The target is a Rho-GAP domain-containing protein from Chitinophagaceae.

Target sequence: MSKSTKALIKGIKKMLKNRGSLTVKEVKLLSDVVVHLESHEKLNGEQKVQNGALVVQLLLRFLTDPTIGEGLSHLVHSLIDKLV

Starting minibinder sequence: DEEEEEEEEAEEEFVIIAIFVEEDENGELIFVFIFENINDGSYKIVRMSFSDFKRIVREAMASAPPRERERFLLFFAMAFFLYELAEELRRQQ

Predicted structure:
């Protein structure tokens, strides 16, 4: 399993353990992402590309939900400010 | 509701809606972020190197409350996963 895949699984599982602020939908979403990540290295070619894209799409939705917190709005502003 | 005529604050409330990895003109893999302004539906596209991305995330995380650092780290891990996937696909070609 690649270092990036292991790190992502570890990070998600840590959030699931400290899930006091997570909704039921968020817990299910993150759990589904872990399932996709654990199967990822067994995939090849187009299936691996599609699985990776799904993982990123789901995580991006979770992380950028405006109800999640002010911390990522600072990151968004920092990323946009590189343009100026 | 208050209507203040500050150019940036009144018009700009952005969310990230997409992240891609593309090859630039020099053959380097770069991130491409698409932001949507939730007030008017307009888009901005920002391109940056992995090193710039890493610097920006590190700096943003340093100023963030400790309780939010897990989300920053997860965001970085997700972006790195996408970057490594793109590298792997390039090697298979």
């Amino acid at each position: 399993m690649s270092k990036s895949t292991k790190a992502l699984i570890k990070g998600i599982k840590k959030m699931l353990k400290n899930r006091g602020s997570l909704t039921v939908k968020e817990v299910k979403l993150l759990s589904d992402v872990v399932v996709h990540l654990e199967s990822h290295e067994k995939l090849n070619g187009e299936q691996k590309v599609q699985n990776g894209a799904l993982v990123v799409q789901l995580l991006l939705r979770f992380l950028t939900d405006p109800t999640i917190g002010e911390g990522l709005s600072h990151l968004v502003h920092s990323l946009i400010d590189k343009l100026v | 509701d208050e209507e203040e005529e500050e150019e940036e604050e009144a018009e700009e409330e952005f969310v990230i809606i997409a992240i891609f990895v593309e090859e630039d003109e020099n053959g380097e893999l770069i991130f491409v972020f698409i932001f949507e302004n939730i007030n008017d539906g307009s888009y901005k596209i920002v391109r940056m190197s992995f090193s710039d991305f890493k610097r920006i995330v590190r700096e943003a995380m340093a100023s963030a409350p400790p309780r939010e650092r897990e989300r920053f780290l997860l965001f970085f891990a997700m972006a790195f996963f996408l970057y490594e996937l793109a590298e792997e696909l390039r090697r298979q070609q």

Every structure and binding outcome described here comes from computational prediction rather than measurement.

## Phe80Lys

Phe80Lys, in the binder's second helix, is computed to be favorable, and the mutant becomes the parent sequence. The phenylalanine lies against target Ser4, which the lysine only grazes. Binder Phe75 meanwhile picks up target Leu72 and Leu79, and Val57 reaches target Leu75. A small polar serine offers an aromatic ring little cover, so a charged side chain may suit this position better.

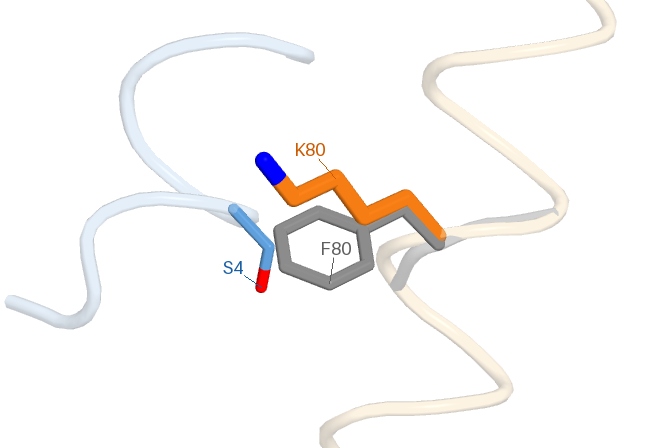
Phe80Lys beside target Ser4, with the old side chain in gray, the new one in orange and target residues in blue. Throughout, dashed lines are the polar contacts of just the one model drawn; the text follows the consensus of the predictions, so the two can differ.

## Ala18Ile, Ile56Val, Leu74Gln and Met78Ile

Together, Ala18Ile, Ile56Val, Leu74Gln and Met78Ile give a large predicted loss. In the second helix, Leu74 covers target Ile12, Met15, Phe62 and Leu63, whereas the polar glutamine retains only Met15. Ile78 gives up target Val56 and Leu60, Val56 in the binder's first helix loses target Lys82, and Ile18 makes no lasting contact. Thinner hydrophobic packing is a plausible cause, but no single substitution can be blamed.

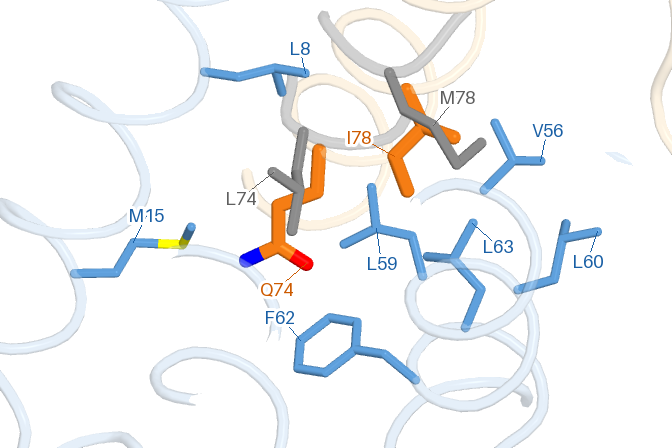
Met78Ile and Leu74Gln with target Met15, Val56, Leu59, Leu60, Phe62 and Leu63.

## Ala77Leu

The Ala77Leu mutant is expected to be a stronger binder and replaces the parent sequence. From the second helix, alanine reaches only target Leu8, while leucine spans both Ala7 and Leu8. The longer side chain probably covers this nonpolar part of the target's first helix more fully.

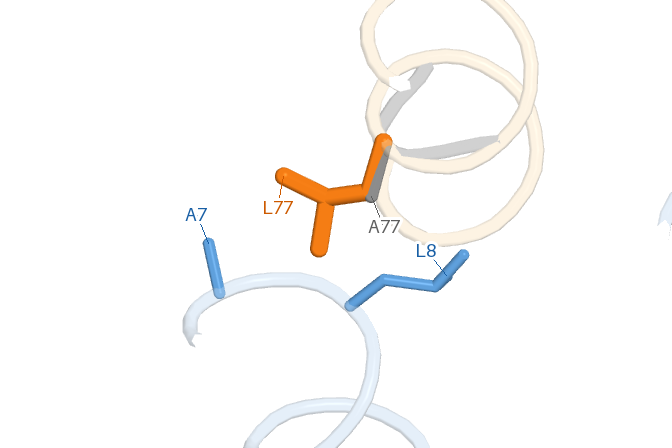
Ala77Leu next to target Ala7 and Leu8.

## Ile19Leu

Ile19Leu, in the first strand, is computed to be neutral and is not retained. Isoleucine rests on target Leu60, whereas leucine only brushes Val56 and Leu60. The position appears to tolerate a change of shape between these similar hydrophobic side chains.

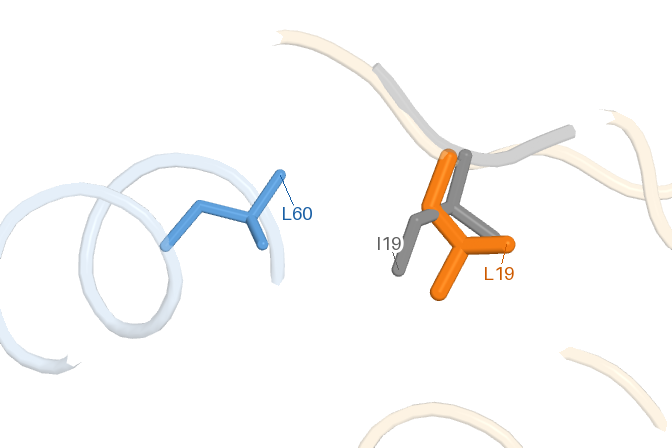
Ile19Leu near target Leu60.

## Ile17Val, Phe33Tyr, Ala60Thr and Leu74Met

The mutant combining Ile17Val, Phe33Tyr, Ala60Thr and Leu74Met is far inferior by the score. Met74 trades target Phe62 for Gly11, Ile12 and Leu59. Tyr33 settles against target Leu79, Thr60 hydrogen-bonds to target Ser78, and position 17 stays marginal. Elsewhere, the binder's hydrogen bonds to target His74 and Lys82 disappear, and binder Arg55 approaches the like charge of Lys82. These side effects may outweigh the new packing, though their source cannot be isolated.

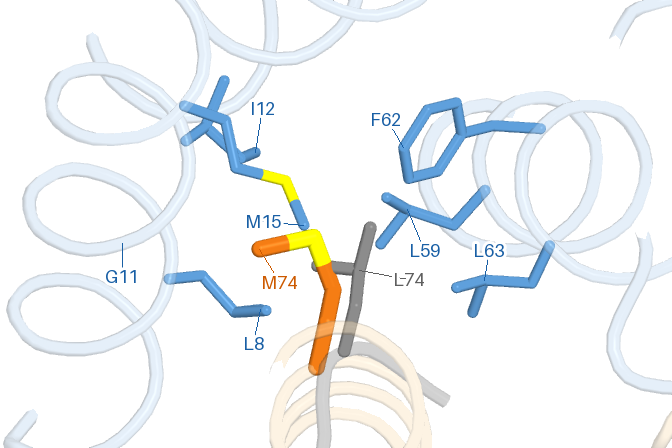
Leu74Met among target Gly11, Ile12, Met15, Leu59, Phe62 and Leu63.

## Phe81Leu

A large predicted loss follows from Phe81Leu alone. The ring projects from the second helix into a pocket lined by target Leu8, Leu37, His40, Gly52 and Val55, and leucine keeps only Leu8 and Val55. The salt bridge between binder Glu88 and target Lys48 also breaks. Hydrophobicity alone seems insufficient here: the pocket probably needs the reach and flat face of the ring.

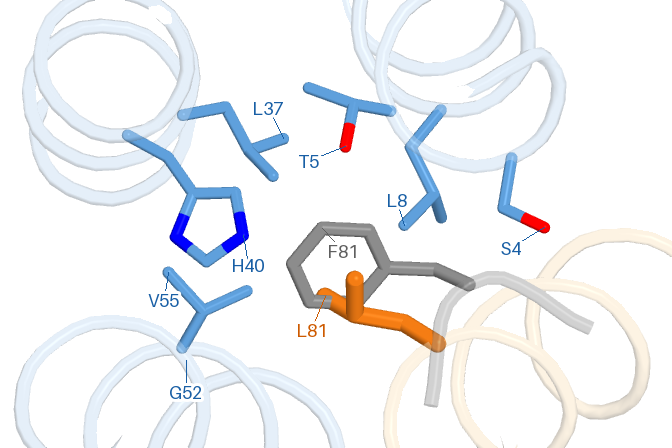
Phe81Leu with target Leu8, Leu37, His40, Gly52 and Val55.

## Met48Lys, Phe53Tyr, Phe72Trp and Phe75His

With Met48Lys, Phe53Tyr, Phe72Trp and Phe75His, the design is expected to be a much weaker binder. Phe75, in the second helix, lies against target Leu63, Leu72, Leu75 and Leu79, but the more polar histidine holds only Leu63. Trp72 keeps target Leu75 while losing Leu72 and His74. Lys48 shifts from target Leu79 to Leu83, and Tyr53 largely withdraws from Leu79. The combined effect is probably to uncover the target's leucine-rich surface.

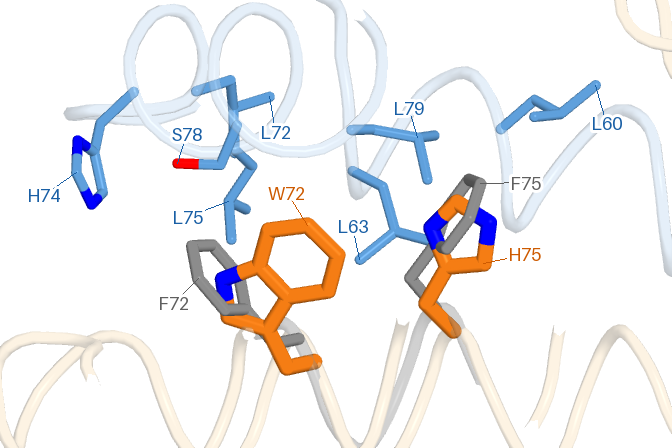
Phe75His and Phe72Trp facing target Leu63, Leu72, His74, Leu75 and Leu79.

## Ser63Gly

Ser63Gly brings no predicted change, and the parent sequence stands. The serine, in the first helix, hydrogen-bonds to target His74, while glycine makes no persistent contact. The bond evidently contributes little, perhaps because water can satisfy the same groups.

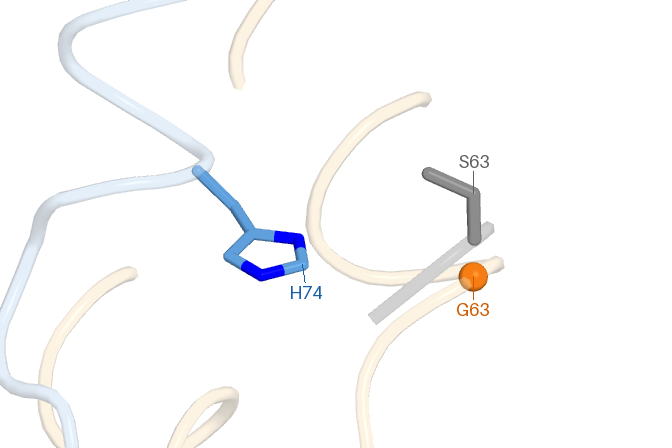
Ser63Gly beside target His74.

## Glu2Ser, Glu11Pro, Ile16Pro and Glu84Asp

Glu2Ser, Glu11Pro, Ile16Pro and Glu84Asp together yield a predicted gain, and all are carried forward. In the first strand, Ile16 only skims target Leu60, Thr64, Leu72 and Val76, whereas proline packs against them. Asp84 preserves the hydrogen bond to target Ser4, and loop positions 2 and 11 make no stable contact before or after. The close fit of the compact proline ring is an attractive explanation, but its contribution is not separated from the others.

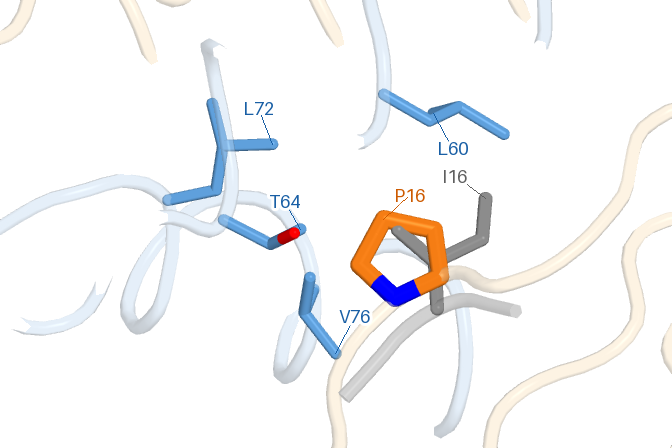
Ile16Pro with target Leu60, Thr64, Leu72 and Val76.

## Ala60Leu

The Ala60Leu mutant is level with the parent sequence by the score and is set aside. Alanine, in the first helix, scarcely reaches target His74 and Leu75, while leucine contacts both and adds Ser78. However, His74 loses its contacts with binder Ser63 and Phe72 and hydrogen-bonds to Glu68 instead. The added bulk may simply exchange one set of interactions for another.

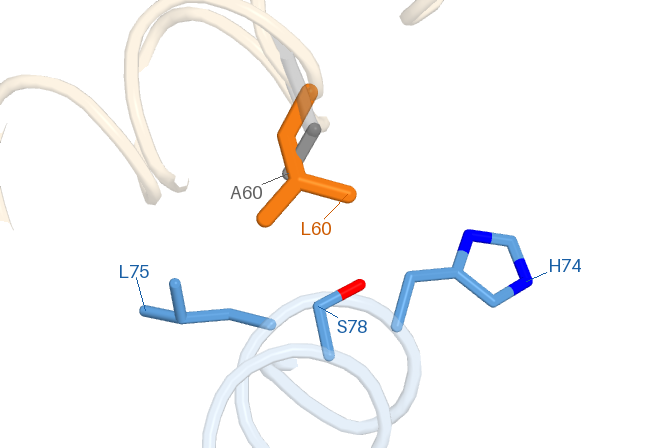
Ala60Leu against target His74, Leu75 and Ser78.

## Met78Ala

Met78Ala is computed to make little difference and is not adopted. Methionine extends from the second helix onto target Val56, Leu59 and Leu60, while alanine makes only glancing contact with Leu8, Val56 and Leu59. The contacts do not explain why this lost packing costs so little, and the result shows that a well-packed residue need not be essential.

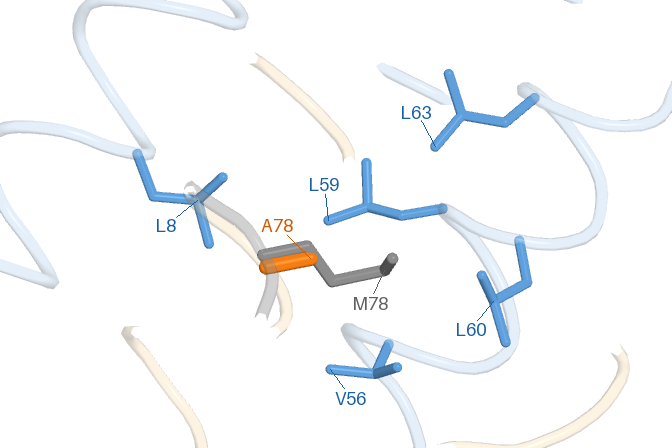
Met78Ala near target Leu8, Val56, Leu59 and Leu60.

## Leu77Gln

Leu77Gln leaves predicted binding about the same, so leucine stays. Glutamine loses target Ala7 but still lies against Leu8. The earlier benefit over alanine may therefore owe more to side-chain length, or to covering Leu8, than to the Ala7 contact or strict hydrophobicity.

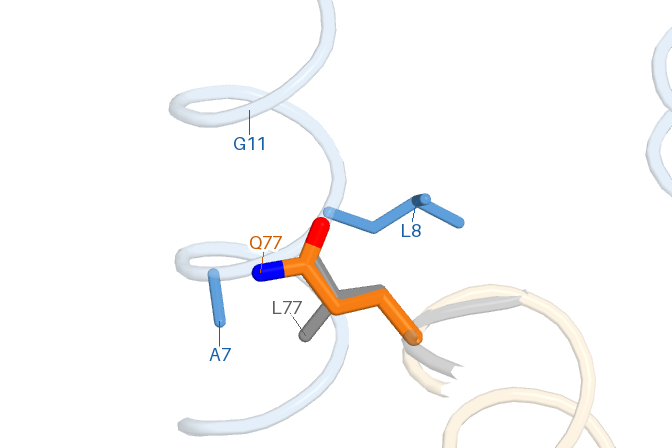
Leu77Gln alongside target Ala7, Leu8 and Gly11.

## Met78Trp

Met78Trp is computed to be strongly unfavorable. Tryptophan keeps target Val56 and Leu59 and exchanges Leu60 for Leu8. Around it, binder Arg71 and Leu74 lose target Leu63, and Phe75 loses target Leu72. Since alanine is tolerated here, the likely problem is excess bulk, with the rigid indole displacing neighboring side chains from the target.

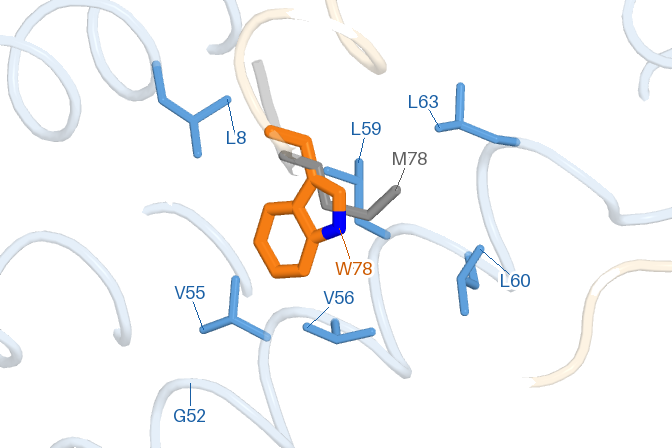
Met78Trp among target Leu8, Val56, Leu59, Leu60 and Leu63.

## Phe81Val

The Phe81Val mutant is expected to be a weaker binder. Valine touches target Ser4 and Leu8, giving up the ring's contacts with Thr5, Leu37, His40, Gly52 and Val55. As with leucine, a smaller aliphatic side chain appears to leave the pocket underfilled. The penalty is milder than for leucine, although the parent sequence differs between the two comparisons.

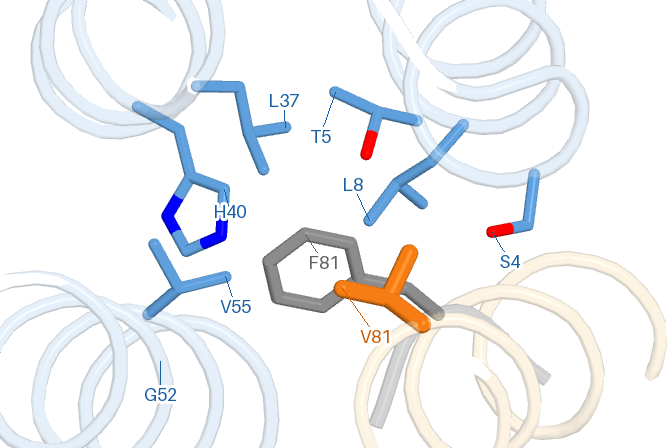
Phe81Val with target Ser4, Thr5, Leu8, Leu37, His40, Gly52 and Val55.

## Pro16Val, Arg55Ile, Leu74Glu and Leu77Arg

Combining Pro16Val, Arg55Ile, Leu74Glu and Leu77Arg produces a predicted loss. Val16 retains only target Leu60 from the proline's patch. Glu74 loses target Phe62 but reaches Leu8, Gly11 and Ile12, hydrogen-bonding to the backbone of the last. Arg77 keeps target Ala7 and Leu8, and position 55 loses only faint contacts. Reduced packing at position 16 and a carboxylate among nonpolar residues could each contribute, and a new salt bridge from binder Glu70 to target Lys14 does not compensate.

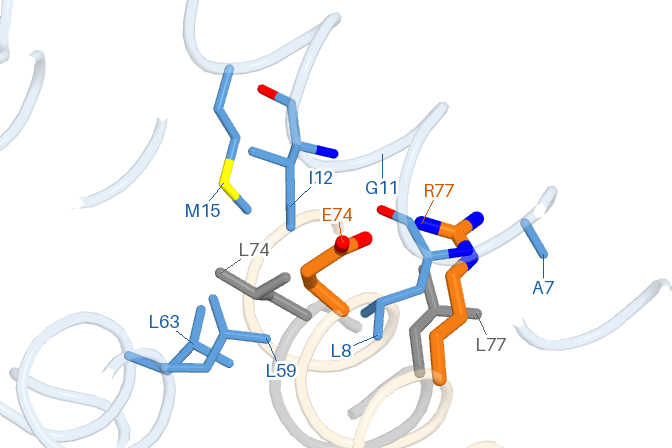
Leu74Glu and Leu77Arg with target Ala7, Leu8, Gly11, Ile12, Met15 and Leu63.

## Arg47Thr

Neither a gain nor a loss is predicted for Arg47Thr, in the third strand, and arginine is kept. A backbone hydrogen bond links Arg47 to target Lys82, whereas threonine has no sustained contact. Like the bond from Ser63, this polar link seems dispensable.

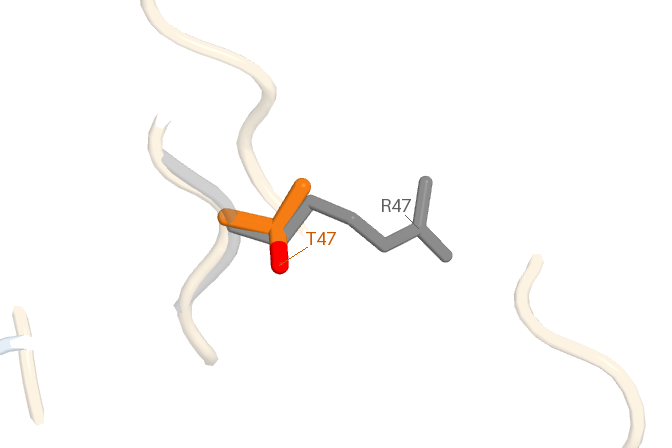
Arg47Thr, with no target residue close enough to be drawn.

## Phe75Glu

By the score, Phe75Glu is far inferior to the parent sequence. Phenylalanine bridges target Leu60, Leu63, Leu72, Leu75 and Leu79, and glutamate retains only Leu63 and Leu75. The substitution probably both removes packing and places an unpaired charge among leucines. It agrees with the earlier histidine-containing mutant and here isolates the importance of position 75.

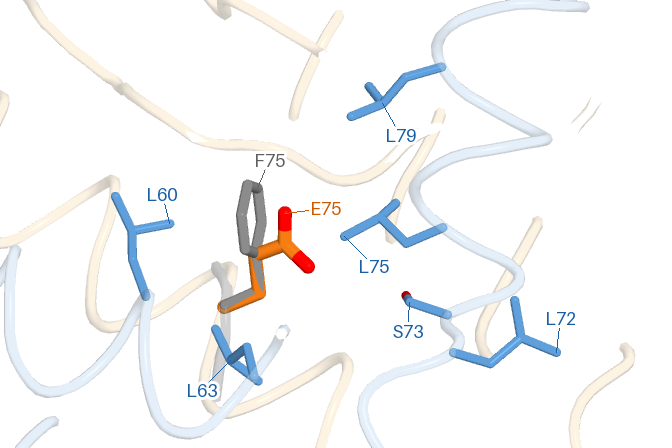
Phe75Glu facing target Leu60, Leu63, Leu72, Leu75 and Leu79.

## Leu89Val

Leu89Val is computed to be neutral, and the parent sequence is unchanged. Near the end of the second helix, leucine touches target Gly45 and valine touches Val49 instead. One peripheral contact appears to be as useful as the other.

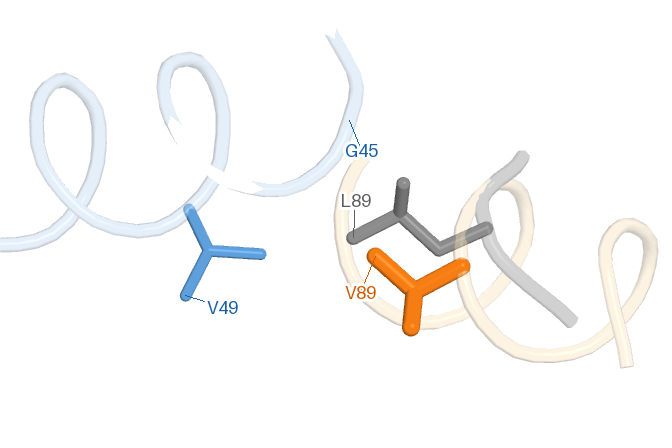
Leu89Val near target Gly45 and Val49.

## The final design and the target's preferences

The best design carries Glu2Ser, Glu11Pro, Ile16Pro, Ala77Leu, Phe80Lys and Glu84Asp. It is expected to be a much stronger binder than the starting design, and its interface is predicted with confidence.

Final sequence: DSEEEEEEEAPEEFVPIAIFVEEDENGELIFVFIFENINDGSYKIVRMSFSDFKRIVREAMASAPPRERERFLLFFLMAKFLYDLAEELRRQQ

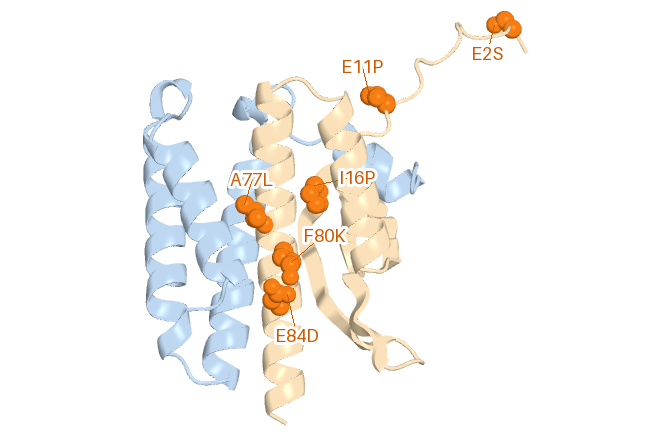
The final complex, with the target in pale blue, the binder in pale orange and side chains that differ from the start as orange spheres.

The predictions favor a hydrophobic interface anchored by two aromatic residues of the binder's second helix. Phe75 covers the target's leucine cluster from Leu60 to Leu79, and Phe81 fills the pocket formed by target Leu8, Leu37, His40, Gly52 and Val55. Charge at position 75 and smaller aliphatic residues at 81 are to be avoided.

Around these anchors, the predictions favor a side chain longer than alanine at binder position 77, lysine over phenylalanine at 80, and methionine or alanine rather than tryptophan at 78. Leu74 and Pro16 are worth retaining for their nonpolar packing, although both are tested only in combination with other substitutions. Binder positions 19, 47, 60, 63 and 89 each tolerate the single substitution tried. Extra contacts and peripheral hydrogen bonds appear to matter less to predicted binding than keeping the two rings seated and their neighbors uncrowded.